A minibinder against a bacterial aminotransferase class I/II domain

The target is a bacterial protein annotated as an aminotransferase class I/II large domain, and the chain used here may be only one domain of it. Enzymes of this family move amino groups between molecules with the help of a vitamin B6 cofactor. No binding experiment stands behind this account: structures and outcomes alike are computed, not measured.

Target sequence: MQREKVSKELKSLPLQVWRSAANFILFKPLETVDMSGNDLWKALFNDSVLVRDCSNWPNLTDCLRATIGTEQENNSFIDSLKAILG

The site combines oily and charged surface. Its helices supply Trp41, Lys42, Phe45, Asn46 and Asp47, then Glu73, Asn74, Ser76 and Phe77. A loop runs from Ser48 to Asp53 through Val49, Leu50, Val51 and Arg52, with Trp57 in another loop. Strand residues Arg65, Ala66 and Thr67 complete it.

The binder is a 93-residue minibinder, and its starting version is the first baseline.

Starting design: SEDELFERLVAAVERIVRKAGRIPPDDPNVREYFAGDVQEIEELLRRMGVPLFISVDDMLDDLADDEGKEEFIEELADIVEFIREKLRAKRSQ

This is the structural model for those sequences.
């Protein structure tokens, strides 16, 4: 439920989002966003949101991973992304 | 206190760094050497109440080889720095 809700919210932003069977969501900024994955990671860090930077993994250039939390935590995550990308 | 919990978090990460330097590159038991420290880190993070979108248990599960050890340590350092900055920001309010 939360995983699907968060995925739907992220897809409304300029992000590429991959569906996952695990308790995380993989995503990266679209090419239309003038930010690398690491730029987005730093922006999230500075807004008190810590996700995994997966950019060094095979075939995951510019990708980030976020573990799904409680509804309140997930809403805070989504709000930060909207503020940065929005 | 949050300072005491943070000092214990740093100590647990430092134990992992020391163990990593002593574990052979292809040791099939690498996760077992870190499991106890990871459990402590997870408990300390929970007690601090800082929301993270990272699971340290998942980081440990992803640890497959010697390159994975370096990335694991770097990610733990990111967690430490993140918590340090949150505590510093609280003191500035």
């Amino acid at each position: 439920m939360q995983r699907e809700k968060v995925s739907k919210e992220l897809k409304s932003l300029p992000l590429q989002v991959w569906r996952s069977a695990a308790n995380f969501i993989l995503f990266k900024p679209l090419e239309t966003v003038d930010m690398s994955g690491n730029d987005l990671w730093k922006a999230l860090f500075n807004d008190s949101v810590l996700v995994r930077d997966c950019s060094n993994w095979p075939n995951l250039t510019d990708c980030l991973r976020a573990t799904i939390g409680t509804e309140q935590e997930n809403n805070s995550f989504i709000d930060s992304l909207k503020a940065i990308l929005g | 206190s949050e300072d005491e919990l943070f000092e214990r978090l740093v100590a647990a990460v430092e134990r992992i760094v020391r163990k990593a330097g002593r574990i052979p590159p292809d040791d099939p038991n690498v996760r077992e050497y870190f499991a106890g420290d990871v459990q402590e880190i997870e408990e300390l993070l929970r007690r601090m109440g800082v929301p993270l979108f990272i699971s340290v248990d998942d980081m440990l599960d992803d640890l497959a080889d010697d390159e994975g050890k370096e990335e694991f340590i770097e990610e733990l350092a990111d967690i430490v720095e993140f918590i340090r900055e949150k505590l510093r920001a609280k003191r500035s309010q």

It meets the target through a loop, residues 51 to 54, and through helices 3 and 4. In the loop, Phe53 packs on the target's Val49, Leu50, Ala66, Glu73 and Phe77, while its backbone hydrogen-bonds with the backbones of Leu50 and Thr67. On the helices, binder Asp62 and Glu75 form salt bridges with the target's Arg52, and Phe82 covers Phe45 and Leu50.

Round 1. Two substitutions come together: Phe53 to Arg in the loop and Glu75 to Trp on helix 4. Phe53 has the broad contacts just described, and Glu75 holds a salt bridge with the target's Arg52. The pair ranks far lower than the baseline, which stays. The model settles on no trustworthy pose, so there are no new contacts to read. Burying a charged arginine among oily residues may be part of the problem, but the pair cannot separate the two effects.

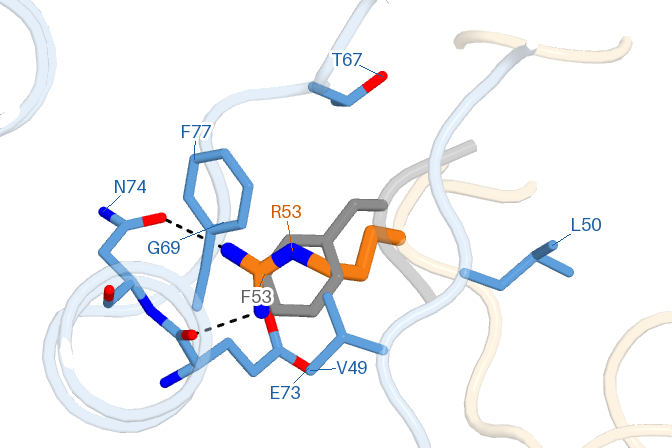
Close-up of Phe53 to Arg with the old side chain in gray, the new one in orange and target residues, including Val49, Leu50, Glu73 and Phe77, in blue. These views use one predicted model apiece and draw its polar contacts as dashes; a bond that most other predictions lack is treated as absent in the text.

Round 2. The substitution is Phe72 to Gln, on helix 4. In the baseline, Phe72 makes no lasting contact with the target. Even so, the predicted loss is large, and the baseline is kept. No reliable pose emerges for the variant. The interface contacts do not explain why this position matters here.

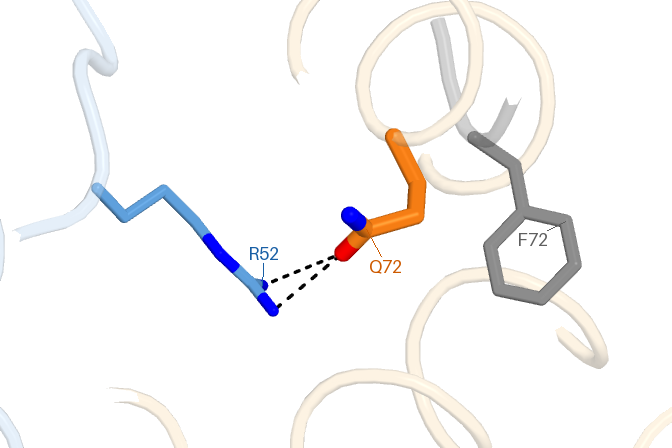
Close-up of Phe72 to Gln, with the target's Arg52.

Round 3. Ile79 to Val trims one carbon from a helix 4 side chain that packs on the target's Leu50. The variant falls far below the baseline and is not carried forward. Its pose is too uncertain to show what valine touches. The shorter side chain may fill the space against Leu50 less well, though so large a drop from so small a change is surprising.

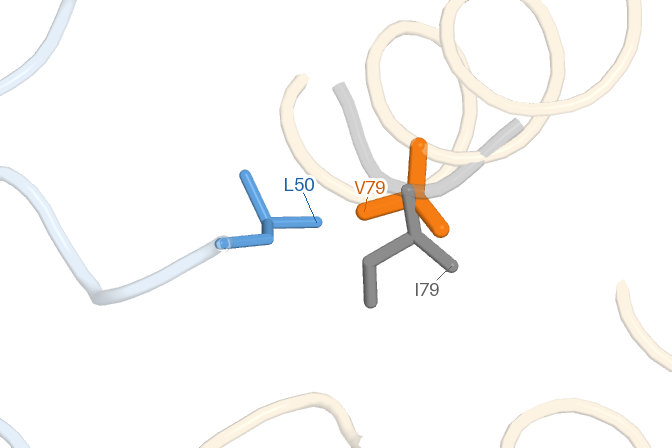
Close-up of Ile79 to Val, with the target's Leu50.

Round 4. Glu75 to Trp is now tried alone, replacing the acid that pairs with the target's Arg52. The modelled interaction is about as strong as before, so the baseline stands. The pose shifts, and Trp75 packs on the target's Trp41, Val51, Arg52 and Asp53, with a side-chain hydrogen bond to the backbone of Val51. Elsewhere, Pro51 loses Glu73, Phe53 loses Ala66 and Ile54 loses Leu50. The wide aromatic contact probably offsets these losses and that of the salt bridge.

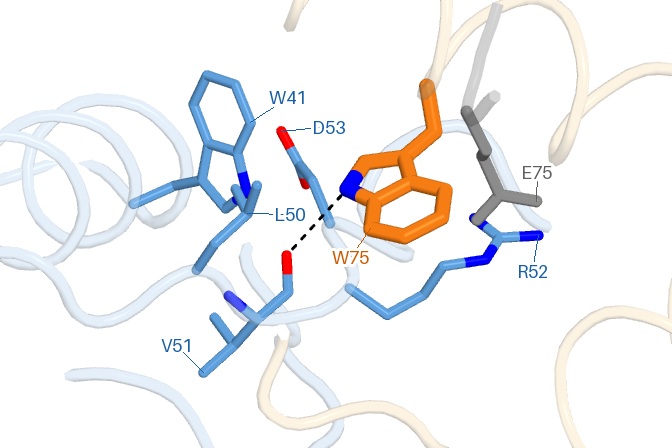
Close-up of Glu75 to Trp, with the target's Trp41, Leu50, Val51, Arg52 and Asp53.

Round 5. Ile54 to Val in the loop is paired with Phe82 to Leu on helix 4. Ile54 packs on the target's Leu50, Val51 and Arg52; Phe82 packs on Phe45, Ser48, Val49 and Leu50. Together they are expected to hurt badly, and the baseline is unchanged. With no dependable pose, the new contacts are unknown. Both side chains become smaller, which may leave oily surface less well covered, but neither can be singled out.

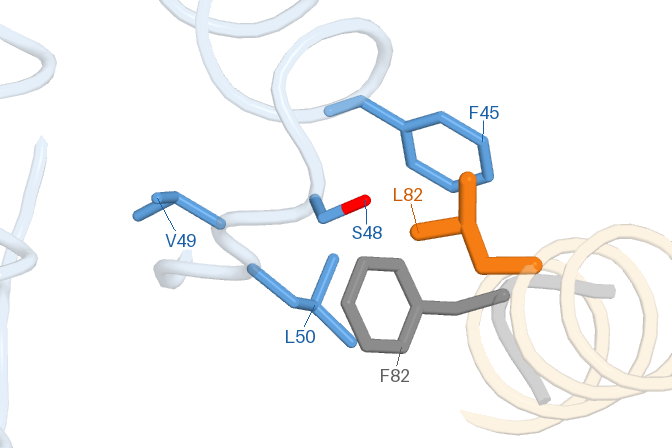
Close-up of Phe82 to Leu, the variant laid onto the earlier design's pose, with the target's Phe45, Ser48, Val49 and Leu50.

Round 6. Phe53 to Arg returns without a partner. The phenylalanine it removes sits among the target's Val49, Leu50, Ala66, Glu73 and Phe77 and is anchored by backbone bonds to Leu50 and Thr67. This single substitution ranks far lower, and the baseline remains in place. Again the model finds no pose worth trusting. The likely reason is that a charged side chain suits this largely oily pocket poorly.

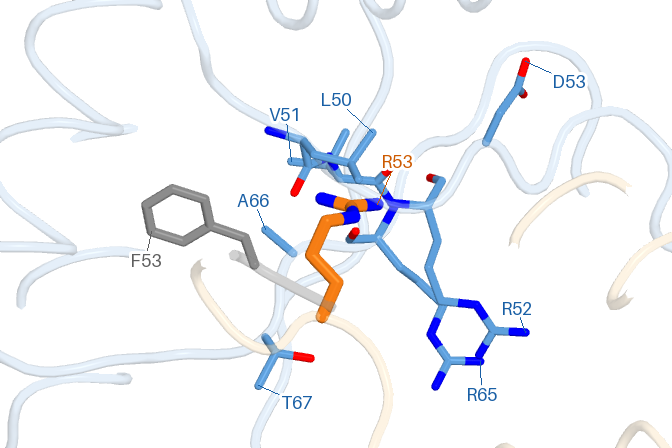
Close-up of Phe53 to Arg, the variant laid onto the earlier design's pose, with target residues including Leu50, Arg52, Ala66 and Thr67.

Round 7. Ile54 to Glu is joined by Glu81 to Ala. Ile54 packs on the target's Leu50, Val51 and Arg52, whereas Glu81, on helix 4, only grazes Phe45. A steep predicted loss follows, so neither substitution is kept. The variant's placement is unresolved. Putting a charge where an oily side chain met Leu50 and Val51 is a plausible cause, but the blame cannot be assigned from the pair.

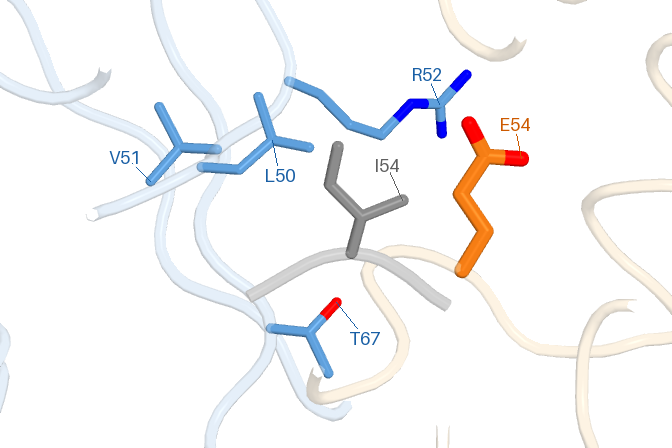
Close-up of Ile54 to Glu, the variant laid onto the earlier design's pose, with the target's Leu50, Val51, Arg52 and Thr67.

Round 8. Pro51 to Arg is combined with Gly68 to Leu. Pro51, in the loop, packs on the target's Glu73; Gly68, on helix 4, has no lasting contact. The pair ranks far higher and becomes the new baseline. Arg51 forms a salt bridge with the target's Asp47, a side-chain hydrogen bond to that residue's backbone, another to Ser76, and backbone pairing with Ser48 and Leu50. Leu68 packs on Trp57. The pose also shifts: Asp58 gains a hydrogen bond to Thr67, while Asp62 loses its salt bridge with Arg65. Arginine's positive charge suits Asp47, but how the gain divides between the two substitutions is unknown.

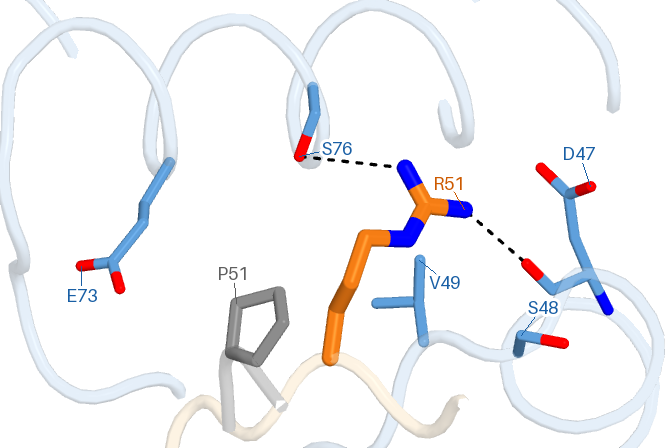
Close-up of Pro51 to Arg, with the target's Asp47, Ser48, Val49, Glu73 and Ser76.

Round 9. Ile54 to Glu is tried by itself on the new baseline, where Ile54 still packs on the target's Leu50, Val51 and Arg52. The modelled interaction gets weaker, and isoleucine stays. Glu54 does form a salt bridge with Arg52, and the binder's Phe72 now packs on that arginine too. However, contact with Leu50 and Val51 is gone. The new charge pair apparently does not repay the lost oily packing.

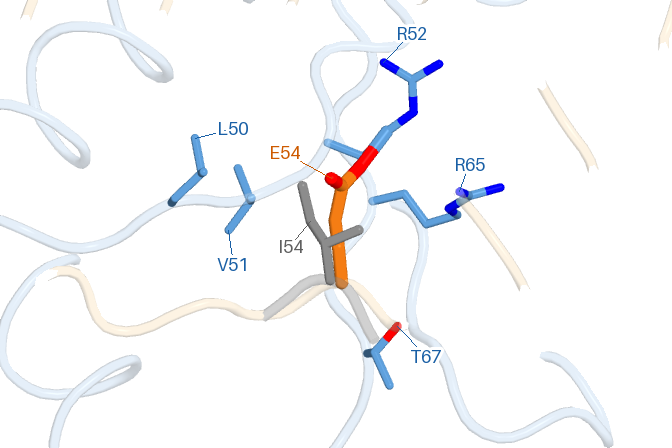
Close-up of Ile54 to Glu, with the target's Leu50, Val51, Arg52, Arg65 and Thr67.

Round 10. Arg46 to Glu, on helix 2, is coupled with Asp58 to Tyr, on helix 3. Arg46 lightly touches the target's Glu73, and Asp58 hydrogen-bonds to Thr67. The pair ranks lower than the baseline, which is retained. Glu46 has no stable contact, and Tyr58 gives up Thr67 to pack on the target's Phe24. Losing the polar contact with Thr67 may contribute, but the two substitutions are not tested apart.

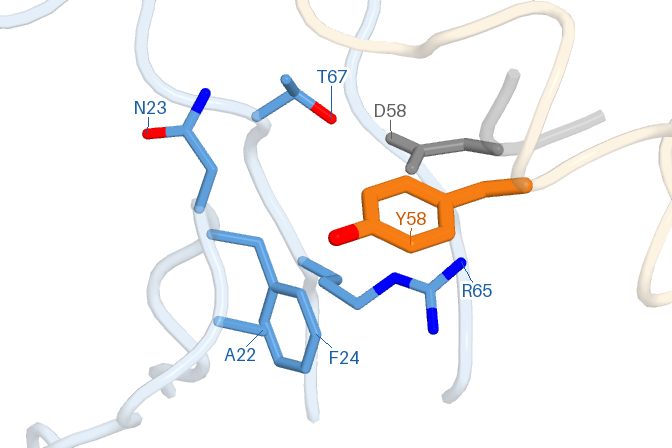
Close-up of Asp58 to Tyr, with the target's Ala22, Asn23, Phe24, Arg65 and Thr67.

Round 11. Phe53 to Lys puts a different charged side chain at the loop's central position. Phe53 currently packs on the target's Val49, Ala66, Glu73 and Phe77, with backbone bonds to Leu50 and Thr67. The substitution is expected to hurt, and phenylalanine is kept. Lys53 preserves the backbone bonds and adds side-chain hydrogen bonds to Asn74 and to the backbone of Thr67. It also packs on Val51, Ala66 and Phe77, but loses Val49 and Glu73. The added polar bonds seem not to make up for the aromatic ring.

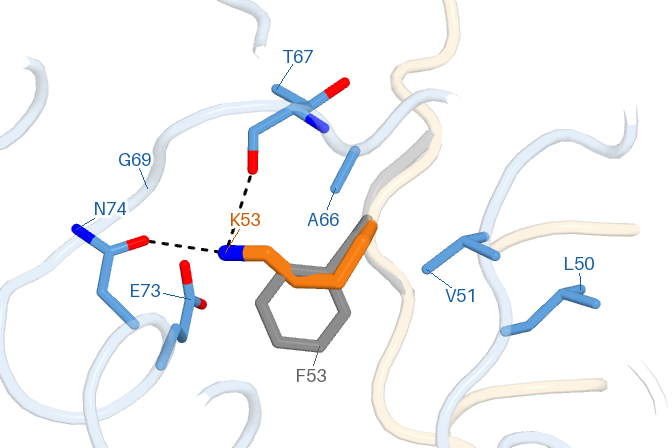
Close-up of Phe53 to Lys, with target residues including Leu50, Ala66, Thr67, Glu73 and Asn74.

Round 12. Phe72 to His and Glu75 to Arg change helix 4 together. Phe72 brushes the target's Arg52; Glu75 has a salt bridge with Arg52 and a side-chain hydrogen bond to the backbone of Asp53. The predicted effect is neutral, and the baseline stays. His72 has no steady contact, while Arg75 packs on Trp41 and forms a salt bridge with Asp53. The binder's Asp58 now pairs with Arg52, but Arg51 loses its salt bridge with Asp47. Swapping one charge pair for another probably helps keep the balance.

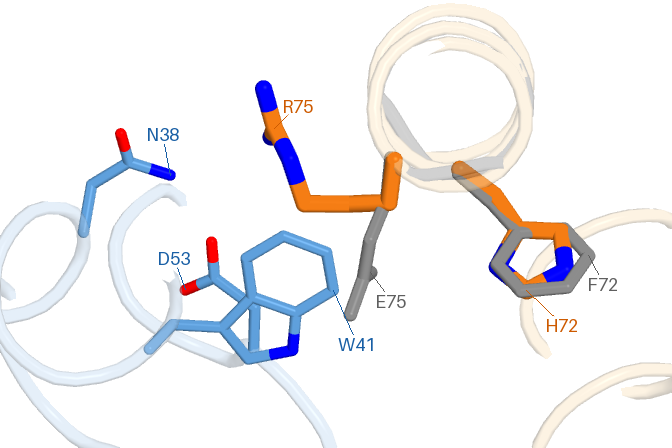
Close-up of Glu75 to Arg and Phe72 to His, the old binder laid onto the new pose, with the target's Asn38, Trp41 and Asp53.

Round 13. Leu68 to Asp and Lys86 to Glu both fall on helix 4. Leu68 packs on the target's Trp57, and Lys86 makes slight contact with Phe45 and Asn46. The pair ranks level with the baseline and is not adopted. Asp68 still packs on Trp57, and Glu86 just reaches Asn46. Since little changes in the contacts, a flat result is unsurprising.

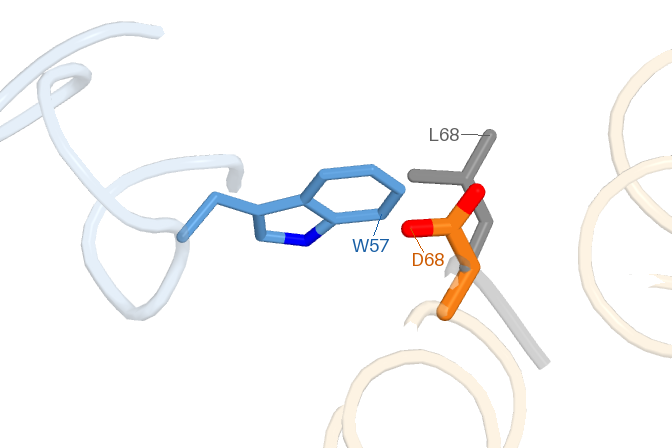
Close-up of Leu68 to Asp, with the target's Trp57.

Round 14. Leu68 to Val makes a smaller change at the residue that packs on the target's Trp57. There is no meaningful predicted gain or loss, so leucine remains. Val68 keeps the Trp57 contact. Binder Asp62 also reaches Trp57, and Lys86 gains a side-chain hydrogen bond to the backbone of Asn46. Valine is oily like leucine, which may be why the exchange is neutral.

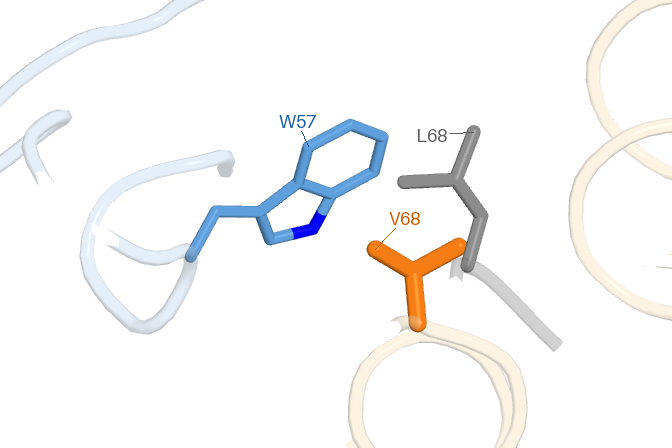
Close-up of Leu68 to Val, with the target's Trp57.

Round 15. Asp78 to Met replaces an acid on helix 4 that makes only marginal contact with the target's Trp41. The ranking hardly moves, and the baseline is unchanged. Met78 makes similarly faint contact with Asn38, Trp41 and Asp53. The longer, oily side chain apparently finds too little surface here to matter.

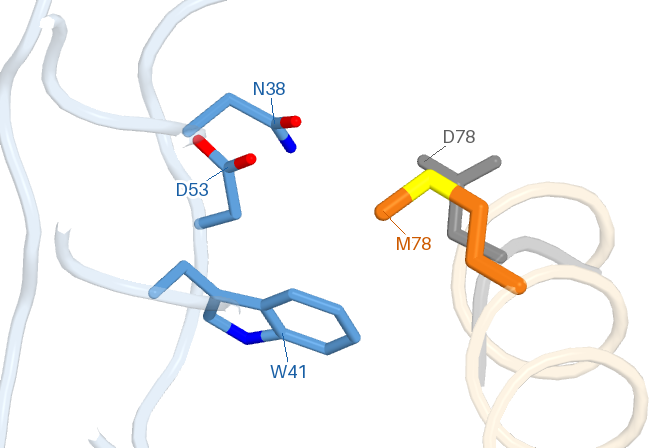
Close-up of Asp78 to Met, with the target's Asn38, Trp41 and Asp53.

Round 16. Glu75 to Trp is tested on the present baseline. Glu75 pairs with the target's Arg52, packs on it, and hydrogen-bonds through its side chain to the backbone of Asp53. The substitution ranks higher and becomes the new baseline. Trp75 packs on Trp41, Leu50, Val51, Arg52 and Asp53 and bonds to the backbone of Val51. Asp62 regains its salt bridge with Arg65, although Ile54 loses Leu50 and Val51. Broad aromatic contact is the likely benefit; round 4 suggests that it depends on the surrounding design.

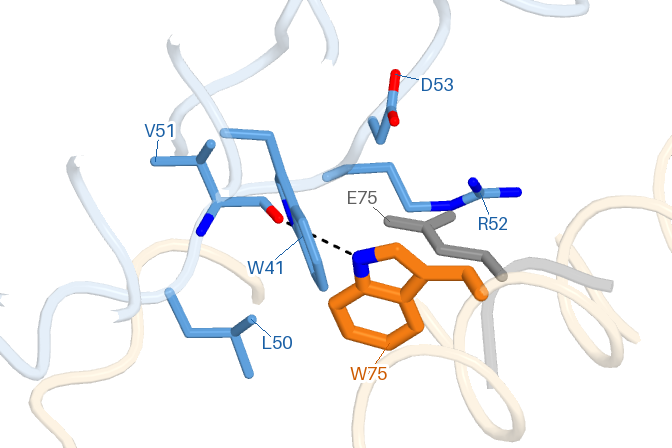
Close-up of Glu75 to Trp, with the target's Trp41, Leu50, Val51, Arg52 and Asp53.

Round 17. Phe82 to Leu is made alone on helix 4, where Phe82 packs on the target's Phe45 and Asn46. A predicted gain results, and leucine enters the new baseline. Leu82 packs on Trp41 and Phe45. Elsewhere, binder Glu71 gains a salt bridge with Arg52 and a hydrogen bond to Trp57, while Trp75 gives up Val51. The smaller oily side chain seems to suit this neighborhood, though the shifts around it may matter as much.

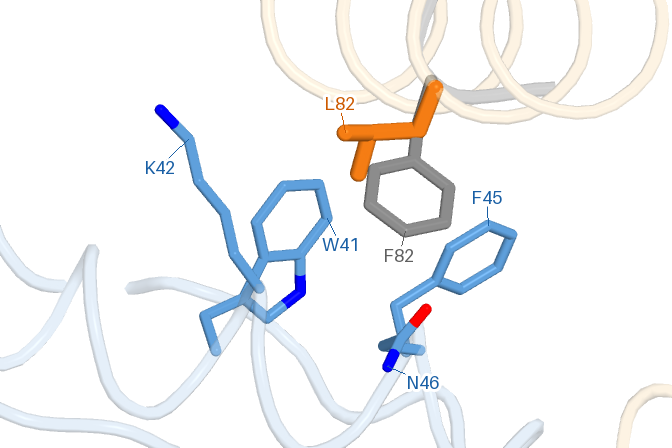
Close-up of Phe82 to Leu, with the target's Trp41, Lys42, Phe45 and Asn46.

Round 18. Ile79 to Leu exchanges one oily side chain for another of equal size. Ile79 packs on the target's Trp41, Phe45 and Leu50. The variant is predicted to perform about the same, and isoleucine is retained. Leu79 keeps Phe45 and Leu50 but loses Trp41, while Ile54 regains Leu50 and Leu82 touches Lys42. Equal bulk probably accounts for the tolerance.

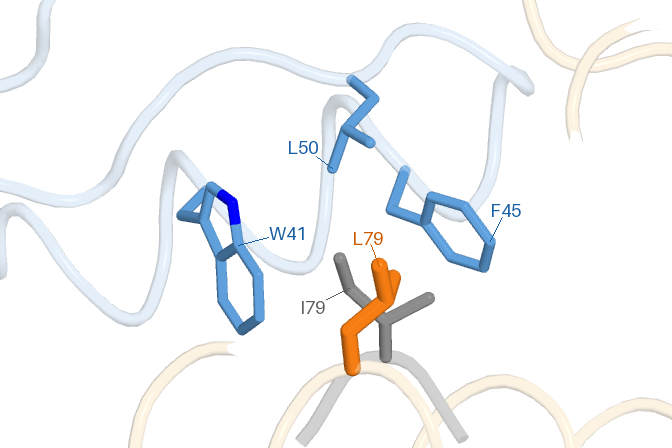
Close-up of Ile79 to Leu, with the target's Trp41, Phe45 and Leu50.

Round 19. Ile83 to Val and Lys86 to Arg alter the far end of the helix 4 contact. Ile83 packs on the target's Phe45; Lys86 lightly touches Phe45, Asn46 and Ser48. The pair brings no clear change, and the baseline is kept. Val83 still packs on Phe45, and Arg86 adds side-chain hydrogen bonds to Ser48 and to the backbone of Phe45. Why these extra bonds bring no predicted gain is not evident from the contacts.

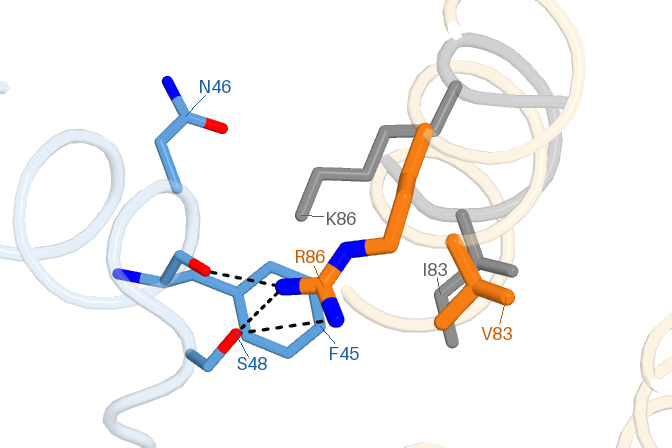
Close-up of Lys86 to Arg and Ile83 to Val, with the target's Phe45, Asn46 and Ser48.

The best design overall is the baseline set in round 17. It carries Pro51 to Arg, Gly68 to Leu, Glu75 to Trp and Phe82 to Leu, ranks far above the start, and has a confidently modelled interface.

Final design: SEDELFERLVAAVERIVRKAGRIPPDDPNVREYFAGDVQEIEELLRRMGVRLFISVDDMLDDLADDELKEEFIEWLADIVELIREKLRAKRSQ

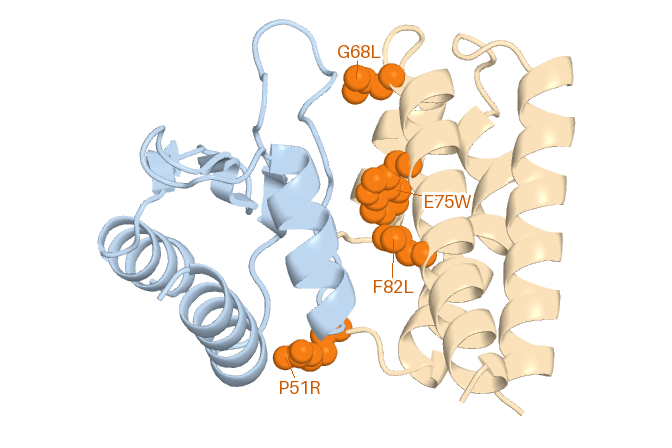
The whole final complex, with the target in pale blue, the binder in pale orange and the side chains that differ from the start as orange spheres.

What this target wants from a binder, as far as the predictions go, is an oily, well-anchored loop beside a helix with a largely oily face. At loop position 53 they favor phenylalanine, set among Val49, Ala66 and Phe77; arginine and lysine both rank lower there. Position 54 favors isoleucine over glutamate, even though glutamate can pair with Arg52. Arginine at 51 suits the edge near Asp47 and Ser76, but its gain arrives together with leucine at 68, so its own share is unproven.

On helix 4, position 75 favors a broad aromatic side chain across Trp41, Leu50 and Arg52, at least once the loop is in its later form. Position 79 wants isoleucine or leucine, while valine, tried only on the starting design, looks risky. Leucine at 82 is favored against Trp41 and Phe45 in the later design. Position 68 is forgiving: leucine and valine rank alike beside Trp57, as does aspartate when paired with a change at 86. Acids at 62 and 71 complement Arg52, though neither is tested by substitution.

The main things to avoid are charges in the oily loop contact and trust in new polar bonds that cost packing. Position 72 calls for caution: glutamine ranks far lower on the starting design, yet histidine is tolerated later alongside a change at 75, and the contacts do not explain the difference.